Engineer: The target is a Selenomonadales protein annotated as hemo-degrading, possibly just one domain of it: MDNITLALAKKIADYAEATVAGEYGRKPFSVAVCDKDGFLVLFHKLDGAKLLTISLTPNKAYTAARMGVSTADFLRRLQQENLNIAYFADDKFVAMPGGVPVYNDKQQVIGAVGIGGLKEDGEVAAKVAAAVVHL

The starting binder is a nanobody: QVQLQESGGGLVQAGGSLRLSCAASGRTFGIVPMGWFRQAPGTEREFVAAILWFPRNTYYADSVKGRFTISIDKAKNTVYLQMNSLKPEDTAVYYCAARVVSDSTNTYQYWGQGTQVTVSS

Here is the predicted structure of the unmutated complex.
Amino acid sequence: MDNITLALAKKIADYAEATVAGEYGRKPFSVAVCDKDGFLVLFHKLDGAKLLTISLTPNKAYTAARMGVSTADFLRRLQQENLNIAYFADDKFVAMPGGVPVYNDKQQVIGAVGIGGLKEDGEVAAKVAAAVVHL
Amino acid sequence: QVQLQESGGGLVQAGGSLRLSCAASGRTFGIVPMGWFRQAPGTEREFVAAILWFPRNTYYADSVKGRFTISIDKAKNTVYLQMNSLKPEDTAVYYCAARVVSDSTNTYQYWGQGTQVTVSS
């Protein structure tokens, strides 16, 4: 697979909901899945998820796909190199943890997942992205 | 530019173990997969194992599953290949490789010079 499909994006979203319900206390959150170019494929806002997550969560997925690294790693780079995110000239870029690229079995980026509204956004996103090869 | 330096190759008897190391230096932001390939004389270079820098997924060729383990030490920018239960057919030059994610590349861009592994009967 060289690009995320809607069918796979639905499985990713279902897995994220099951993971949060089972391991993180059934908290409301949002999940976004984009393709390898950063175009949104799927967005689920669970009932009770905060309004902030409507823009932030898709932007985490977008940033991860476009940068090819997690938004947690992007944040670390900005801090370590003393960079302003505005220098990247993309208003959709965000550096909040919770965006992680999704890879195929040849270690190629095929899209990204974003998780928003949890203290554990980064941990959940990483766990979901790591599980995709088994879905 | 990323520079890759392998170490840990050598001569080992069949059934033995060996640990390869690959240290990455230079501009390492954006490295995502690092991995190992090998080439025996008269053959094409073949995939052995890879690890994602994050989220740490691992990948193995079928011929090495259960015998080889890839791991990473983030503090040292180093990837390891633990090779157990070695067989004569594992004899090859082992190359470390890395891909820096860009908008259009799907290939490993950076390669080490290789380290020889020889497994004797």

Where do they meet?

Analyst: The binder's CDR2 lies against the target's strand residues Val100 and Tyr103 and a helix bearing Ala126, Ala129 and Ala130. CDR1 reaches the target's Val69 and Arg77, and all three CDRs meet its loop residue Gln107. Numbering is sequential along each chain, not an antibody scheme. Every structure and binding effect here is computed; none is measured.

Engineer: What does P33S do to affinity for the target?

Analyst: It sharply reduces predicted affinity. Pro33 in CDR1 rests against the target's Gln107, and with serine no reliable pose emerges. Losing the rigid ring may loosen the loop in this setting.

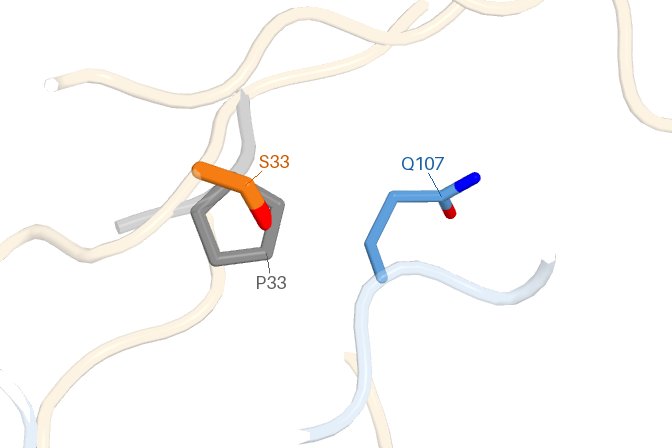
P33S by the target's Gln107, overlaid on the earlier pose, with the old side chain gray, the new one orange and target residues blue. Here and below, any dashes link polar atoms that lie close in one sampled model; the text counts only contacts that most of the models share.

Engineer: True or false: P55T would favor binding.

Analyst: False; it is predicted to disfavor binding strongly. Pro55 in CDR2 fits against the target's Tyr103, Ala126, Ala129 and Ala130, a largely nonpolar patch. The mutant cannot be placed with confidence, so the starting design remains the current lead.

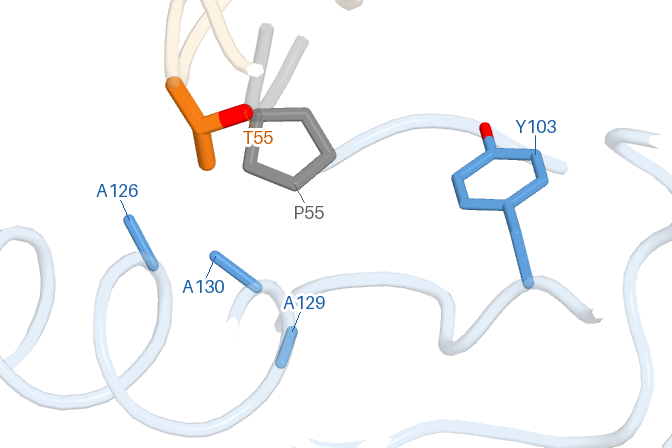
P55T with the target's Tyr103, Ala126, Ala129 and Ala130.

Engineer: If P33S/L52I/N106D were made, would binding suffer?

Analyst: No, predicted binding actually improves, and this becomes the current lead. Ser33 now hydrogen-bonds to the target's Gln107, while Ile52 in CDR2 keeps leucine's contacts with Tyr103 and Gln107. Asp106 in CDR3 lets go of the target's Gln108, and the binder's Ala50 leaves Gln107. The binder's Arg27 and Phe29 reach the target's Glu81, the arginine through a salt bridge. Since P33S alone does badly, its effect apparently depends on the accompanying swaps.

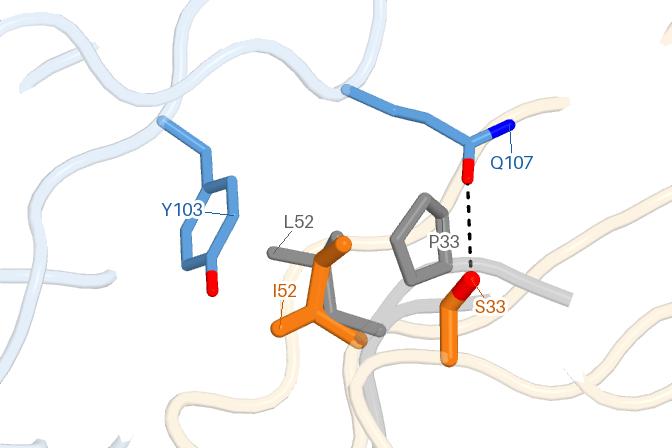
L52I and P33S with the target's Tyr103 and Gln107.

Engineer: What does S33H/Y108P do to affinity?

Analyst: Predicted affinity falls steeply, with no trustworthy pose. The binder's Ser33 and its CDR3 residue Tyr108 both hydrogen-bond to the target's Gln107. Histidine may crowd that spot, and proline has no hydroxyl to offer.

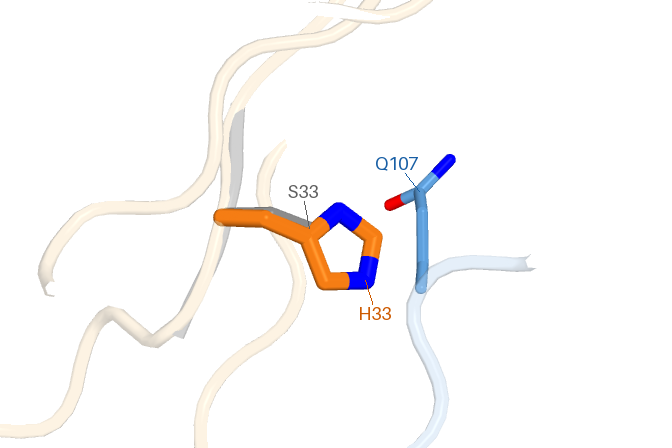
S33H by the target's Gln107, overlaid on the earlier pose.

Engineer: True or false: relative to the current lead, F29Y/P55V/Y59T would favor binding.

Analyst: False; predicted binding is about the same, so the lead stays. Tyr29 adds a hydrogen bond to the target's Glu81, but Val55 keeps only Tyr103 and Ala130 from proline's patch. In CDR2, Thr59 trades tyrosine's hold on the target's Asn104 backbone and Asp105 for a hydrogen bond to Gln107, while the binder's Tyr108 loses its own. Gains and losses may cancel.

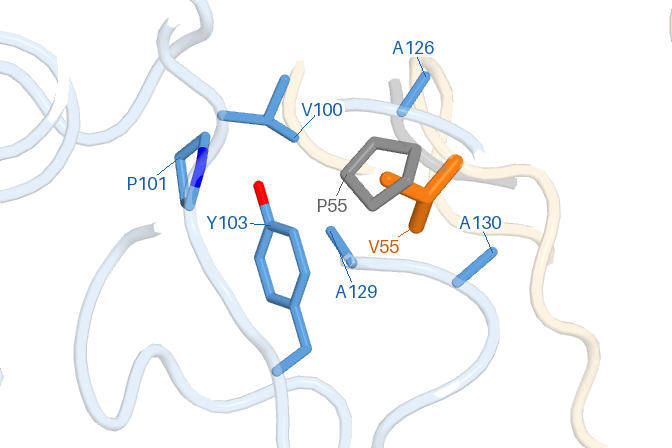
P55V with the target's Val100, Tyr103, Ala126, Ala129 and Ala130.

Engineer: Would binding suffer with F54S?

Analyst: No, it is predicted to improve, and the swap is kept. Phe54 in CDR2 presses on the target's Ser70, Val100 and Ala126, whereas serine only grazes that area. The binder's Ser33 and Ile52 also lose their hold on Gln107, so contacts don't explain the gain. Perhaps the ring is an awkward fit beside the target's polar Ser70 and Asp73.

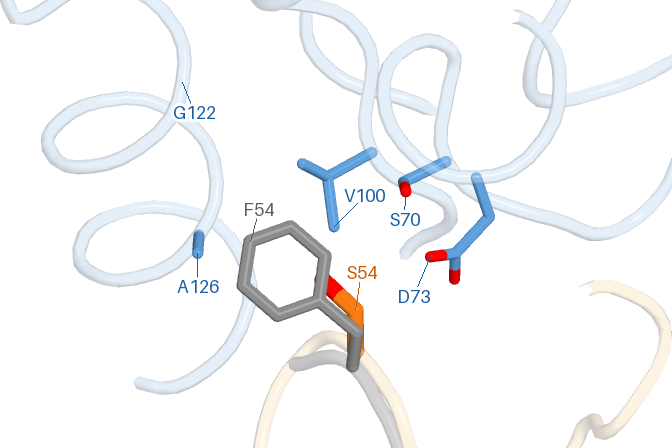
F54S with the target's Ser70, Asp73, Val100 and Ala126.

Engineer: How does M34I/P55T/R99K affect affinity?

Analyst: It raises predicted affinity, making a new current lead. Thr55 sits on the target's Tyr103, Ala129 and Ala130, giving up Val100 and Ala126. Lys99 in CDR3 loses arginine's hydrogen bond to the Gln107 backbone, but the binder's Ser33 and Ile52 regain Gln107. Position 34 in CDR1 has no lasting target contact either way. No swap can take sole credit, though P55T, so costly in the starting design, is tolerated here.

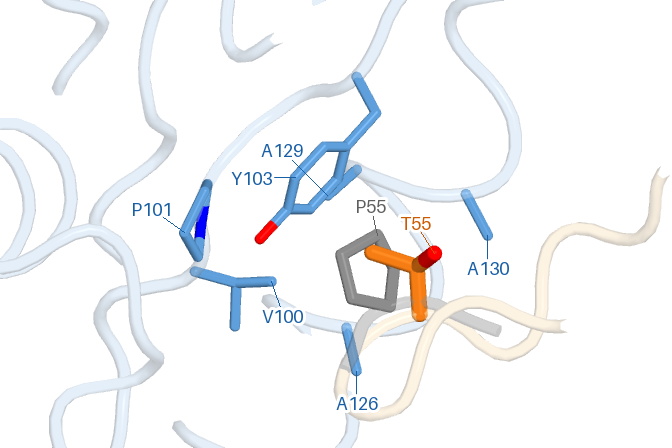
P55T with the target's Val100, Tyr103, Ala126, Ala129 and Ala130.

Engineer: True or false: N57V/V101A/Q109D would favor binding.

Analyst: False; the prediction is weaker binding. The binder's Asn57 in CDR2 hydrogen-bonds to the backbone of the target's Ala130. Valine still touches that residue, but its side chain cannot make the bond, and the binder's Thr55 slips off Tyr103. In CDR3, Ala101 loses valine's snug contact with the target's Gly68, and position 109 stays out of the interface.

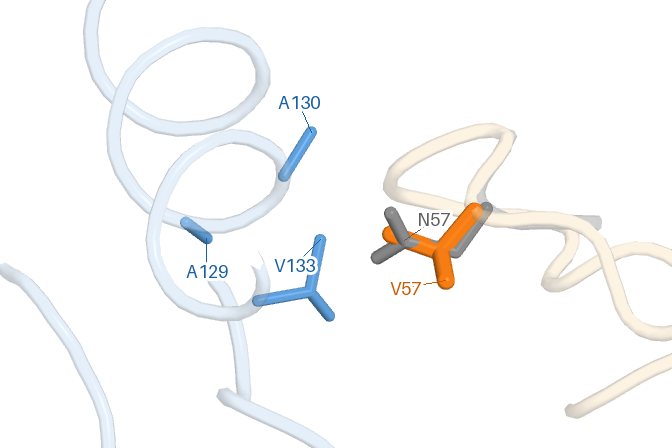
N57V with the target's Ala129, Ala130 and Val133.

Engineer: If R27K/F29S/Y108V were made, would binding suffer?

Analyst: Yes, severely in the prediction, and the pose changes. In the current lead, Arg27 pairs with the target's Glu81, Phe29 covers Asp73, Arg77, Gln80 and Glu81, and Tyr108 bonds to Gln107. In the mutant, Lys27 and Ser29 turn to the target's Glu123, and Val108 has no steady partner. The new polar contacts apparently cannot replace the old anchors.

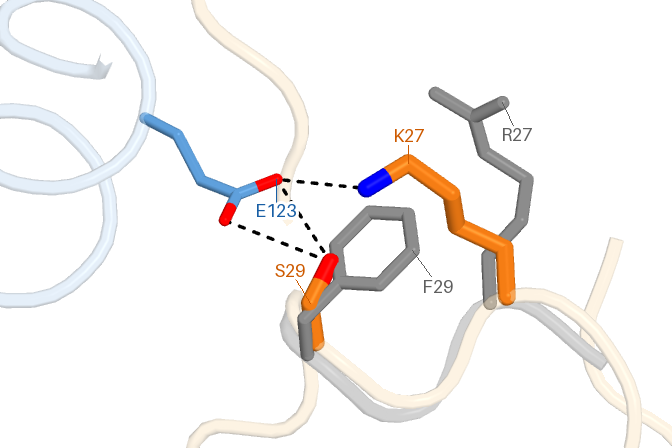
F29S and R27K by the target's Glu123, with the old binder overlaid on the new pose.

Engineer: What does F29V/S54M/Y59Q do to affinity?

Analyst: It greatly reduces predicted affinity and leaves the pose uncertain. Valine probably cannot span the target helix as Phe29 does, and glutamine lacks the ring that Tyr59 lays on the target's Asp105 and Gln107. Methionine also restores bulk at binder position 54. Any of these could contribute.

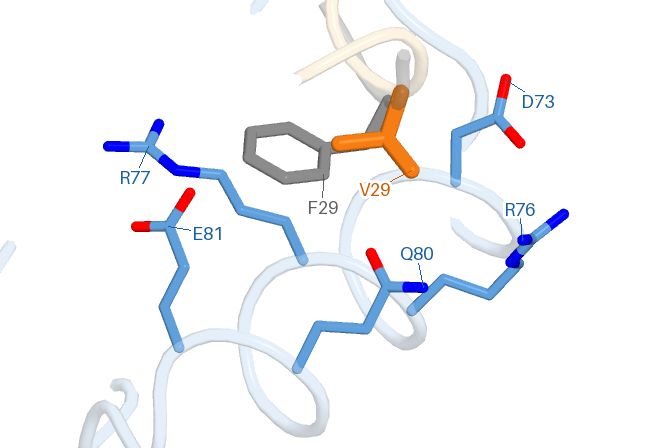
F29V with the target's Asp73, Arg76, Arg77, Gln80 and Glu81.

Engineer: True or false: T28Q would favor binding.

Analyst: False; it is expected to weaken binding. Thr28 in CDR1 hydrogen-bonds to the target's Arg76, while glutamine finds no stable contact. Both are polar, so the short reach of threonine's hydroxyl probably suits the geometry better.

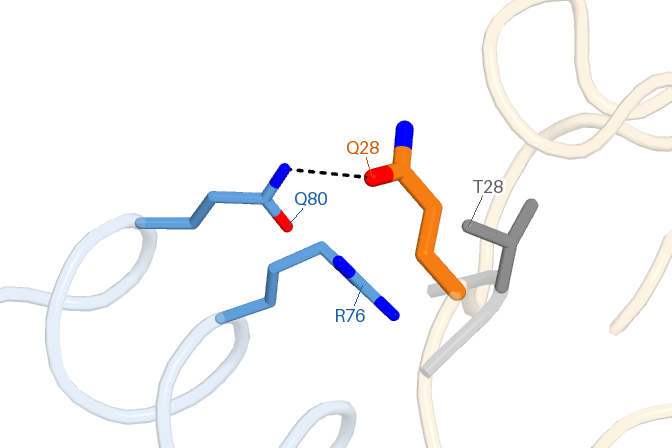
T28Q with the target's Arg76 and Gln80.

Engineer: Would R27K/I52N/S54W hurt binding?

Analyst: Yes, predicted binding suffers heavily, and no dependable pose is found. Asparagine puts a polar group where Ile52 meets the target's Tyr103 and Gln107, and tryptophan may crowd the space around the binder's Ser54. Lysine keeps Arg27's charge but might reach the target's Glu81 less well.

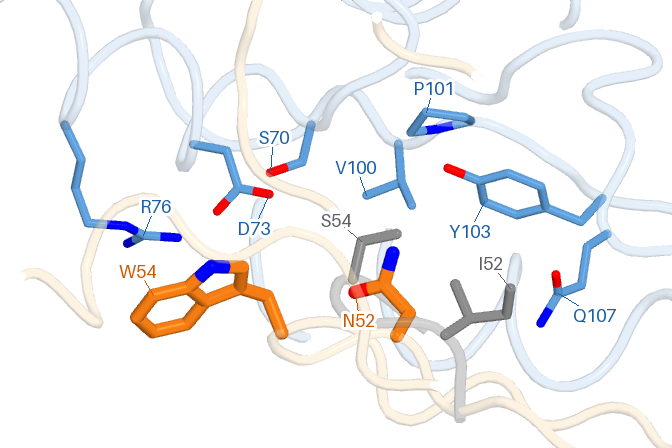
S54W and I52N with the target's Ser70, Asp73, Val100, Tyr103 and Gln107.

Engineer: What does V32A/N57V do to affinity?

Analyst: It lowers predicted affinity. Val32 in CDR1 leans on the target's Tyr103, which alanine scarcely reaches. Val57 again lacks the bond to the target's Ala130 backbone, and Thr55 again leaves Tyr103. The repeat suggests that Asn57 helps seat CDR2, though it is never swapped alone.

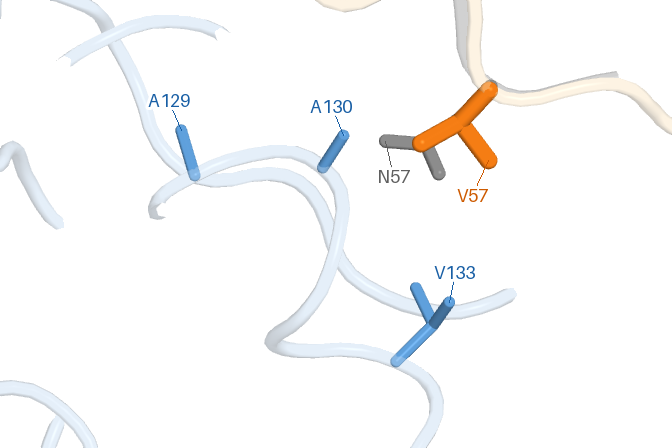
N57V with the target's Ala129, Ala130 and Val133.

Engineer: True or false: G30Y/T55W/Y59T would favor binding.

Analyst: False; modelled binding is far worse, with no convincing pose. Gly30 in CDR1 skims the target's Val69, and Thr55 lies against Tyr103, Ala129 and Ala130, so large rings may not fit at either spot. Y59T removes tyrosine's contacts too, although an earlier mutant carries it without net loss.

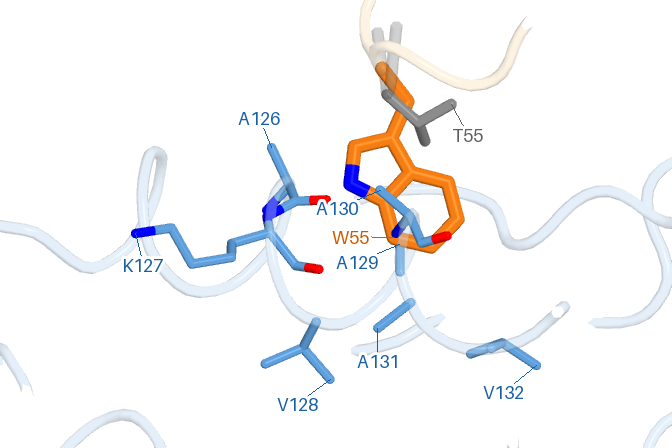
T55W by the target's Ala126, Ala129 and Ala130, overlaid on the earlier pose.

Engineer: If S54V/K99I were made, would binding suffer?

Analyst: Yes, predicted binding drops sharply, and the pose is unresolved. Ser54 only brushes the target around Ser70 and Val100, as Lys99 does at Gln107, so lost contacts explain little. Branched nonpolar side chains may distort these loops or sit poorly beside polar neighbors.

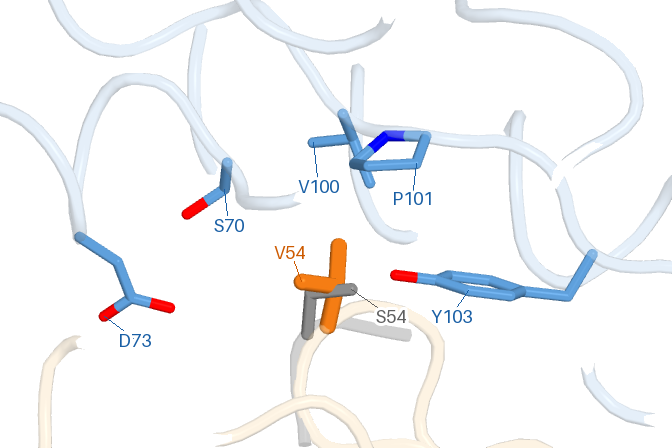
S54V by the target's Ser70, Asp73, Val100 and Tyr103, overlaid on the earlier pose.

Engineer: How does V32L/T55V change affinity?

Analyst: It cuts predicted affinity greatly, which the contacts don't account for. Leu32 still meets the target's Tyr103, Val55 exchanges Ala129 for Val100, and the binder's framework Lys74 even gains a salt bridge to the target's Asp73. Val55 is tolerated in an earlier mutant, so leucine's shape is a suspect, but the background differs.

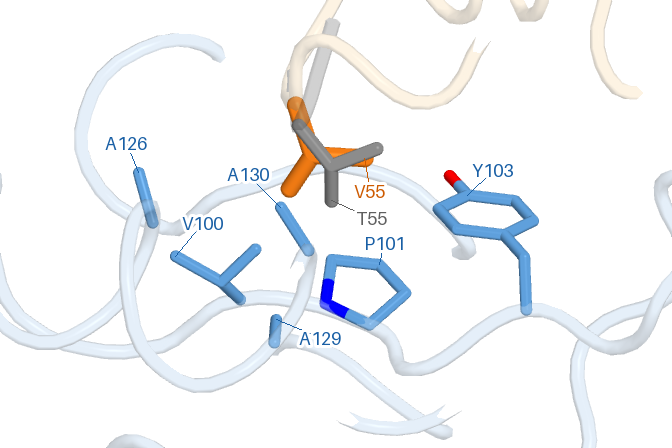
T55V with the target's Val100, Tyr103, Ala126, Ala129 and Ala130.

Engineer: True or false: G30S/V101A would favor binding.

Analyst: True in the prediction, and it becomes the current lead. Ser30 skims the target's Val69 just as glycine does, and Ala101 eases off Gly68, so no new bond explains the gain. Serine might steady CDR1. V101A also appears in a weaker mutant, which adds to the suspicion of N57V there.

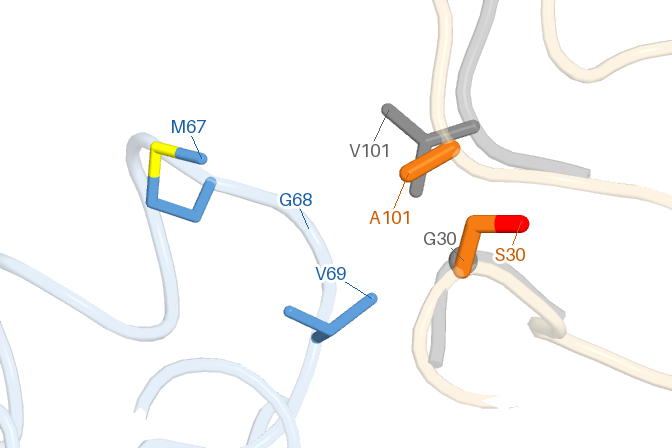
V101A and G30S with the target's Met67, Gly68 and Val69.

Engineer: Which design is best overall?

Analyst: That one, with a confidently modelled interface and far better predicted binding than the start. It carries G30S/P33S/M34I/L52I/F54S/P55T/R99K/V101A/N106D.

Its sequence is: QVQLQESGGGLVQAGGSLRLSCAASGRTFSIVSIGWFRQAPGTEREFVAAIIWSTRNTYYADSVKGRFTISIDKAKNTVYLQMNSLKPEDTAVYYCAAKVASDSTDTYQYWGQGTQVTVSS

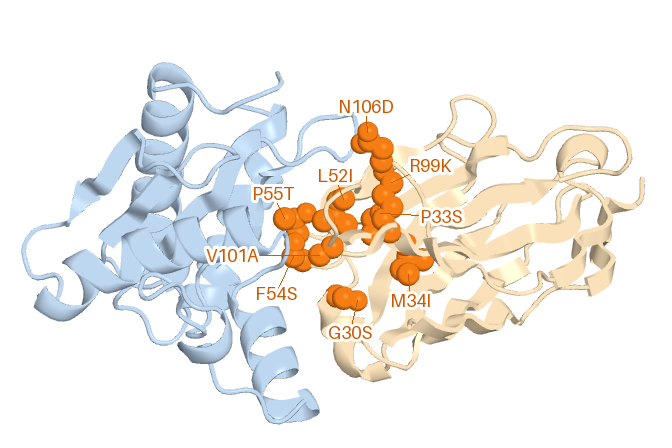
The final complex, with the target pale blue, the binder pale orange and side chains that differ from the start as orange spheres.

Engineer: What does this target want from a binder?

Analyst: The predictions favor an aromatic ring at binder position 29, across the target helix from Asp73 to Glu81, with Arg27 pairing with Glu81 despite the like charge of Arg77 nearby. Threonine is preferred to glutamine at binder position 28, though its bond to Arg76 is not evident in the final model.

The target's Tyr103 suits compact, branched partners: the binder's Val32, Ile52 and Thr55. Polar groups hold the edges, with the binder's Ser33 and Tyr108 bonding to Gln107, Asn57 to the Ala130 backbone and Tyr59 to the Asn104 backbone. Binder position 54 does best with a small serine.

The predictions disfavor mutants that add bulk at binder positions 30, 33, 54 or 55, shrink Phe29, resize Val32, or remove the hydrogen bonds of Asn57 or Tyr108, though that evidence comes from combined swaps. They also argue against judging a swap out of context: P33S and P55T each do badly alone, yet both belong to the best design.